Reading an antibody interface with a bacterial lipoyl-binding domain protein

The starting design is an antibody Fv modelled against a bacterial lipoyl-binding domain-containing protein.

Target: MPNTVIKMPQLGESVAEGTIGRWLKKPGDRVERDEPLVEIQTDKVNAEVPSPVAGILQQILLPEGTTASVKTDMAIIGDESPDAASPPSASDAPGAQGPEGTTSQRTPLRRRR

Starting design: VH: QVQLQQSGAELVKPGASVKLSCKASGYSFTLGKFYWVKQRPGQGLEWIGEINPLNGKTNFNEKFKSKATLTVDKSSSTAYMQLSSLTSEDSAVYYCTRVVNGWYWGQGTLVTVSA VL: DIQMTQSPASLSVSVGETVTITCRASENIYMMLAWYQQKQGKSPQLLVYAANRLKDGVPSRFSGSGSGTQYSLKINSLQSEDFGSYYCQHYWESPWTFGGGTKLEIK

Numbering runs sequentially along each chain, without an antibody scheme. The heavy chain lies along a target strand, pairing backbone to backbone: heavy Lys33 with target Gly65, and heavy Val99 and Asn101 with target Thr67. The light chain covers target Pro27, Ile60, Leu61 and Pro63. All structures and outcomes here come from prediction, with nothing measured. Each step alters the parent sequence, meaning the best design so far.

Light Tyr30 in CDR-L1 rests on target Pro27, while light Asp56 in CDR-L2 grazes the target's tail. What follows from changing Tyr30 to Met and Asp56 to Glu?

Result: Predicted binding is essentially unchanged, and the parent sequence stays. Met30 keeps Pro27 and reaches target Leu109 and Arg110, while Glu56 has no stable partner. The tail is probably flexible, so touching it may be worth little.

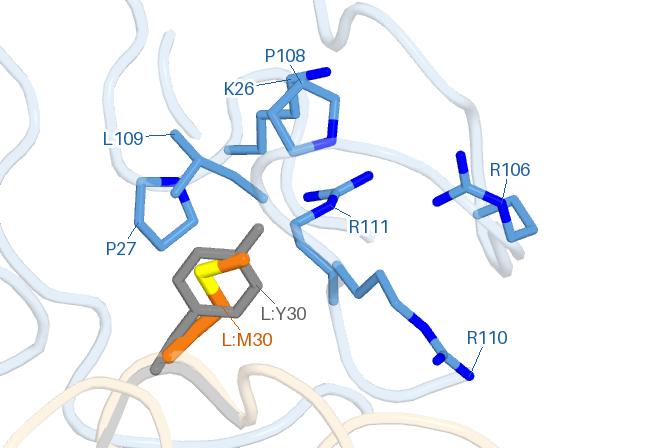
Light Tyr30 to Met near target Pro27, Leu109 and Arg110, with the old side chain gray, the new one orange and target residues blue. Throughout, dashed lines are the polar contacts of just the one model drawn; the text counts only contacts that most of the models share.

Heavy Lys33 in CDR-H1 lies against target Gly65, and heavy Asn101 in CDR-H3 hydrogen-bonds to target Ser69. How do Lys33 to Asn and Asn101 to Lys fare together?

Result: The pair ranks about level and is not kept. Both positions retain their backbone pairing. Lys101 gives up Ser69 for a salt bridge with target Glu17, and heavy Asn52 gains a hydrogen bond to target Gln41, plausibly an even trade.

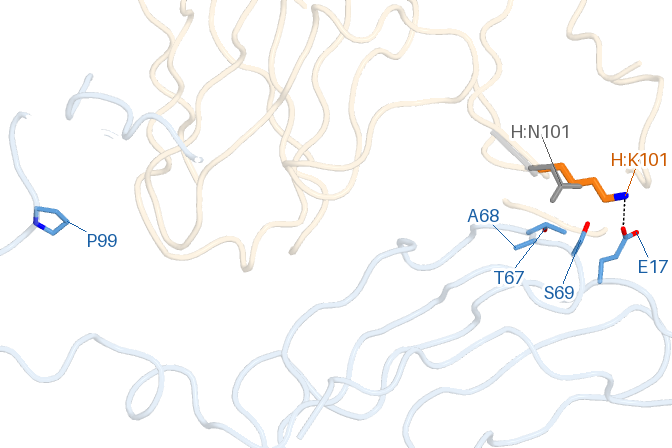
Heavy Asn101 to Lys, with target Glu17, Thr67 and Ser69.

Light Asn52 in CDR-L2 only brushes target Gln59, and light Glu93 in CDR-L3 has no lasting contact. What happens with Asn52 to Arg and Glu93 to Lys?

Result: This design ranks higher and becomes the parent sequence. The pose differs, but Arg52 merely skims target Pro87 and Pro88, and Lys93 remains free. These contacts do not explain the gain, though added positive charge may suit the target's many acidic residues.

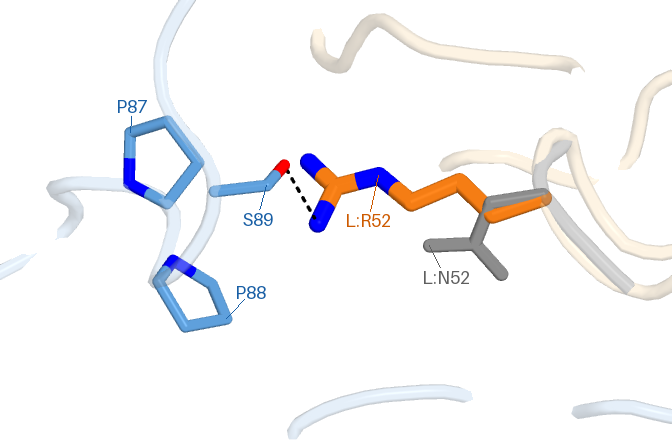
Light Asn52 to Arg near target Pro87 and Pro88, with the old binder laid onto the new pose.

Heavy Val100 touches target Thr67. Light Ala50 sits against target Leu61 and makes a backbone hydrogen bond to target Gln59. What if both grow, Val100 to Tyr and Ala50 to Val?

Result: The variant comes out behind in the prediction. In a different pose, Tyr100 adds a hydrogen bond to target Glu17, while Val50 keeps Leu61 but loses Gln59. The branched valine may crowd a close approach, although either substitution could be responsible.

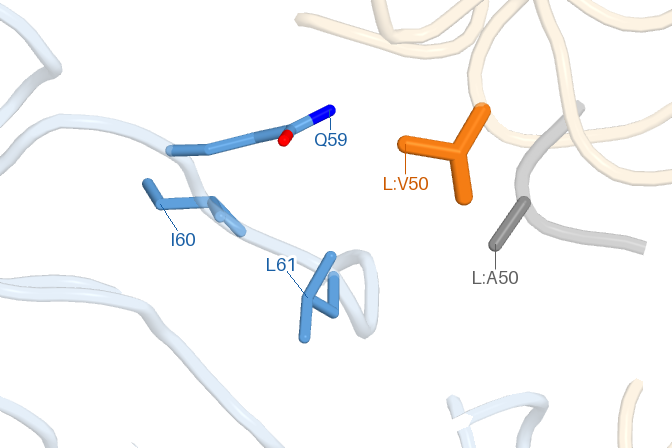
Light Ala50 to Val beside target Gln59, Ile60 and Leu61.

Heavy Tyr35 hydrogen-bonds to the backbone of target Glu64, and light Trp92 leans on target Pro27. Where do Tyr35 to Asn and Trp92 to Tyr leave the design?

Result: Its rank is about the same, so the parent sequence stands. The pose changes and neither new residue holds a contact, suggesting that both old interactions are dispensable.

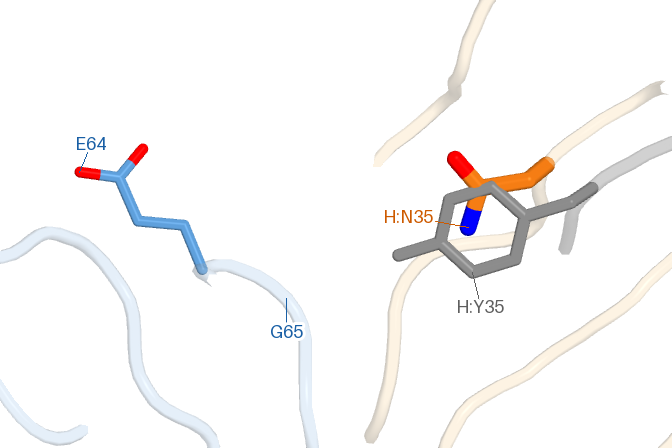
Heavy Tyr35 to Asn, with target Glu64 and Gly65.

In the parent sequence, light Arg53 of CDR-L2 lies against target Leu61 and forms a salt bridge with target Asp73. What does Arg53 to Leu do?

Result: The substitution is expected to reduce affinity. Leu53 leaves both partners and meets target Pro99 instead. Leucine cannot pair with a carboxylate, which probably accounts for part of the loss.

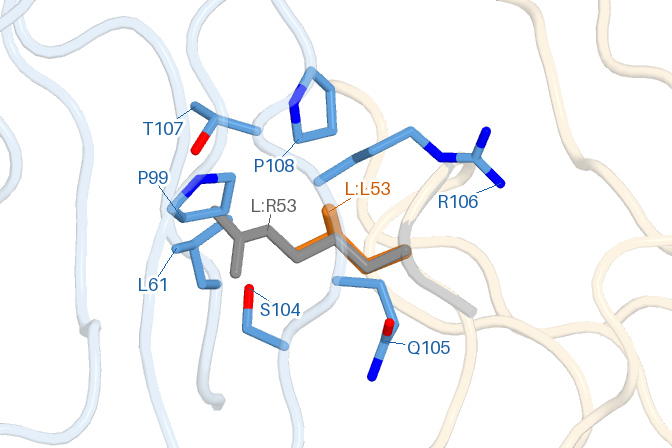
Light Arg53 to Leu near target Leu61 and Pro99, with the old binder laid onto the new pose.

Suppose light Tyr30 to Phe removes a hydroxyl from the ring on target Pro27, while light Arg53 to Lys changes the cation beside target Leu61 and Asp73. How does this step rank?

Result: It ranks far lower. No reliable pose emerges, so contacts cannot explain the drop or divide the blame. Even conservative substitutions can together unsettle a modelled interface.

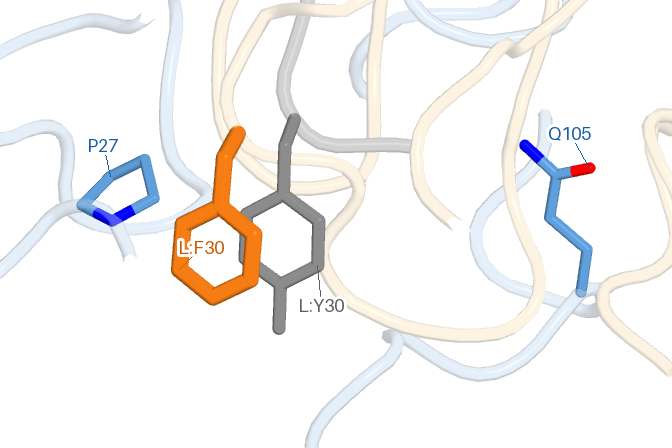
Light Tyr30 to Phe, with target Pro27 and Gln105.

What about heavy Tyr35 to Pro, at the residue bonded to target Glu64, together with light Arg53 to Tyr, at the contact with target Leu61 and Asp73?

Result: Predicted binding is greatly reduced, again without a trustworthy pose. Proline may distort the heavy chain's backbone, and tyrosine cannot form the salt bridge, but neither explanation is tested alone.

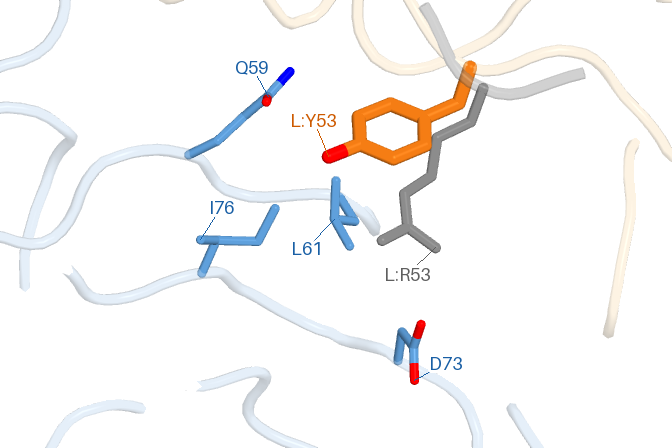
Light Arg53 to Tyr among target Gln59, Leu61, Asp73 and Ile76.

Heavy Asn101 pairs with the backbone of target Thr67, touches target Ala68 and hydrogen-bonds to target Ser69. What comes of Asn101 to Gly?

Result: The change is computed to be unfavorable. Only the backbone bond to Thr67 survives. Since lysine was tolerated in a pair where it found a new partner, this position seems to need a side chain making some polar contact. Glycine may also loosen the loop.

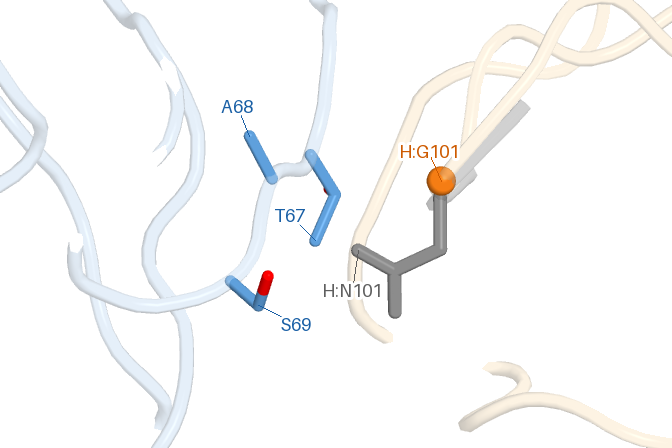
Heavy Asn101 to Gly alongside target Thr67, Ala68 and Ser69.

Heavy Tyr27 rests on target Glu17 and Thr67 and hydrogen-bonds to that glutamate. How does Tyr27 to Phe fare when joined by light Arg53 to Leu at the bridge to target Asp73?

Result: The pair ranks lower. Phe27 keeps its packing without the hydrogen bond, and Leu53 only grazes target Leu61. The leucine was already unfavorable alone, so the hydroxyl's value remains unclear.

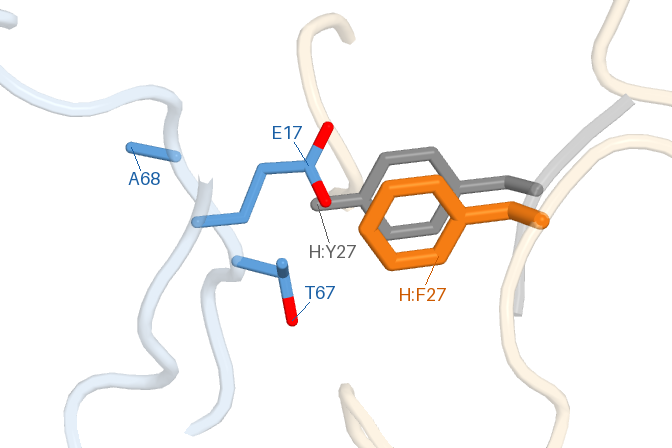
Heavy Tyr27 to Phe, with target Glu17, Thr67 and Ala68.

Light Tyr91 in CDR-L3 presses against target Pro63. What happens when Tyr91 to Ile exchanges the ring for a branched aliphatic group?

Result: Predicted binding is greatly improved, and this becomes the parent sequence. Ile91 still touches Pro63, in a shifted pose. The credit belongs to this lone substitution, though its unchanged partner does not reveal why. Perhaps a smaller nonpolar side chain lets the proline settle more snugly.

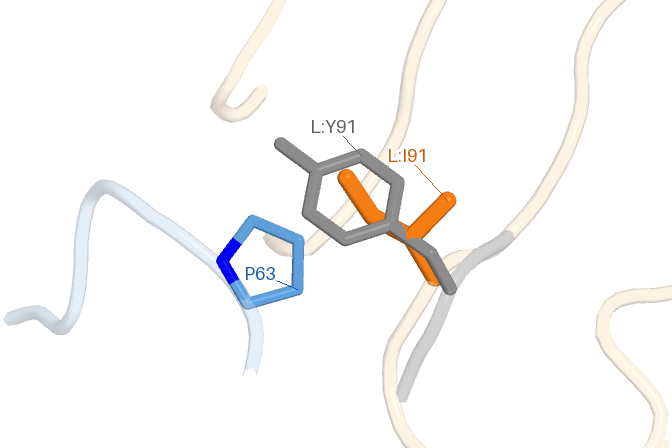
Light Tyr91 to Ile at target Pro63, with the old binder laid onto the new pose.

Light Arg53 still engages target Leu61 and Asp73. What is the effect of Arg53 to Lys by itself?

Result: It comes out behind in the prediction. Lys53 preserves the salt bridge but loses the packing. Charge alone appears insufficient, and arginine's longer reach and flat guanidinium group may let it serve both partners.

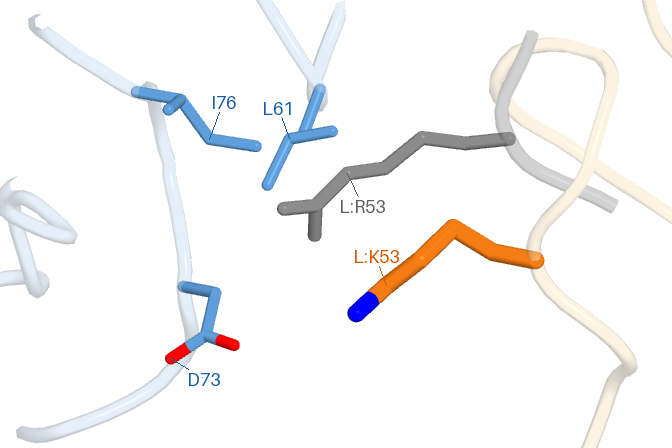
Light Arg53 to Lys beside target Leu61, Asp73 and Ile76.

And if light Arg53 to Lys, at that same site, is combined with heavy Tyr35 to Phe, removing the hydroxyl that bonds to target Glu64?

Result: This step also ranks below the parent sequence. Now Lys53 keeps target Leu61 but loses target Asp73, again apparently unable to hold both. Phe35 has no stable contact, and heavy Tyr27 lets go of target Glu17 and Thr67.

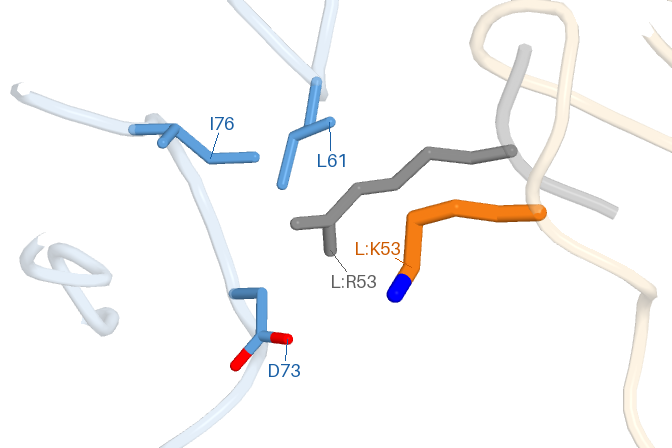
Light Arg53 to Lys, with target Leu61, Asp73 and Ile76.

In CDR-H1, heavy Phe29 has no regular partner on the target, and heavy Gly32 bonds through its backbone to target Thr67. What do Phe29 to Arg and Gly32 to Ser bring?

Result: Together they are expected to enhance affinity, and both enter the parent sequence. Arg29 forms a salt bridge with target Asp43, and Ser32 retains the backbone bond. Heavy Leu31 gains packing against target Thr19 and Gln41, while it and heavy Tyr27 lose their hydrogen bonds. The new charge pair is a plausible cause, but neither substitution is isolated.

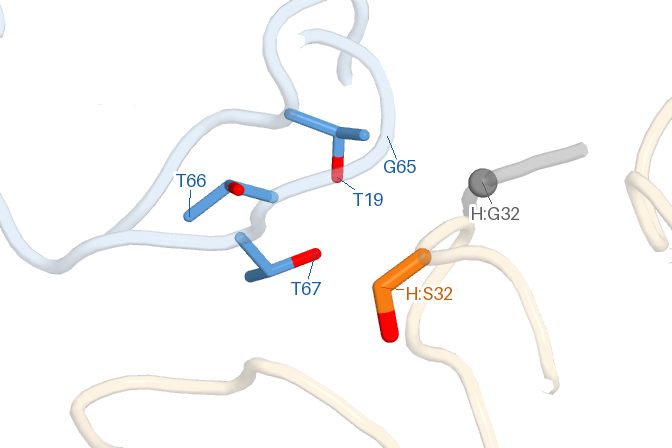
Heavy Gly32 to Ser near target Thr19, Gly65, Thr66 and Thr67.

Light Met31 in CDR-L1 lies against target Gln59. How does the design respond to Met31 to Gly?

Result: Predicted binding is reduced. Gly31 makes no lasting contact, and new contacts between the light framework and the target's tail do not make up the difference. Lost packing or a more flexible loop could be the cause.

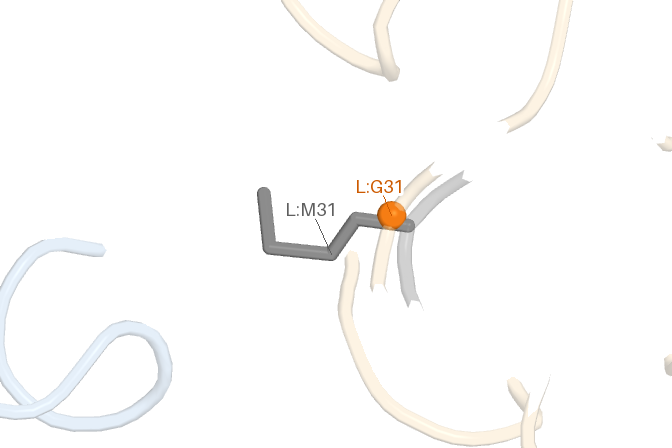
Light Met31 to Gly, with the old binder laid onto the new pose.

Light Tyr49, a framework residue, skims target Leu61 and Leu62, and light Trp96 in CDR-L3 touches target Pro63. What follows from Tyr49 to Phe and Trp96 to Thr?

Result: The ranking hardly moves, and neither is kept. Phe49 still brushes Leu61, while Thr96 loses Pro63, suggesting that this tryptophan contact is not essential.

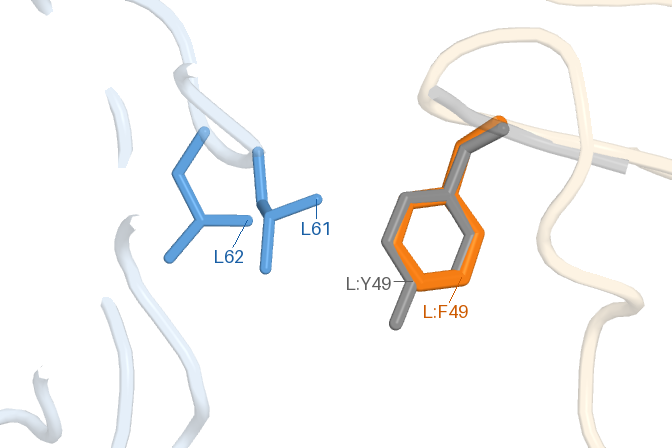
Light Tyr49 to Phe beside target Leu61 and Leu62.

The best design overall carries heavy Phe29 to Arg and Gly32 to Ser, with light Asn52 to Arg, Tyr91 to Ile and Glu93 to Lys. It ranks far above the start, and its interface is predicted with confidence.

Final design: VH: QVQLQQSGAELVKPGASVKLSCKASGYSRTLSKFYWVKQRPGQGLEWIGEINPLNGKTNFNEKFKSKATLTVDKSSSTAYMQLSSLTSEDSAVYYCTRVVNGWYWGQGTLVTVSA VL: DIQMTQSPASLSVSVGETVTITCRASENIYMMLAWYQQKQGKSPQLLVYAARRLKDGVPSRFSGSGSGTQYSLKINSLQSEDFGSYYCQHIWKSPWTFGGGTKLEIK

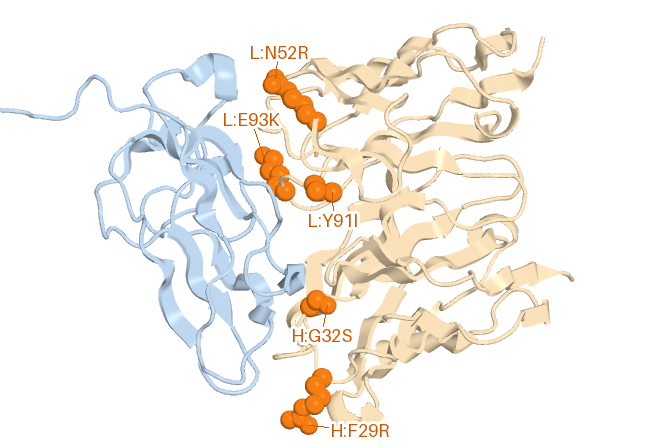
The final complex, with the target pale blue, the binder pale orange and side chains that differ from the start as orange spheres.

What, then, does this target want? The predictions favor a heavy chain whose residues 33, 99 and 101 pair with the backbone at target Gly65 and Thr67, with a polar side chain at 101, such as asparagine reaching target Ser69. On the light chain they favor isoleucine over tyrosine at 91 against target Pro63, a packing side chain at 31 against target Gln59, and arginine at 53 spanning target Leu61 and Asp73. Less certainly, since the evidence comes from pairs, they favor heavy Arg29 facing target Asp43 along with heavy Ser32, positive charge at light 52 and 93, and a small residue at light 50.

The predictions argue against replacing light Arg53, even with lysine, and against glycine at heavy 101 or light 31. Proline at heavy 35 is suspect, and extra contacts with the target's tail offer no dependable predicted gain.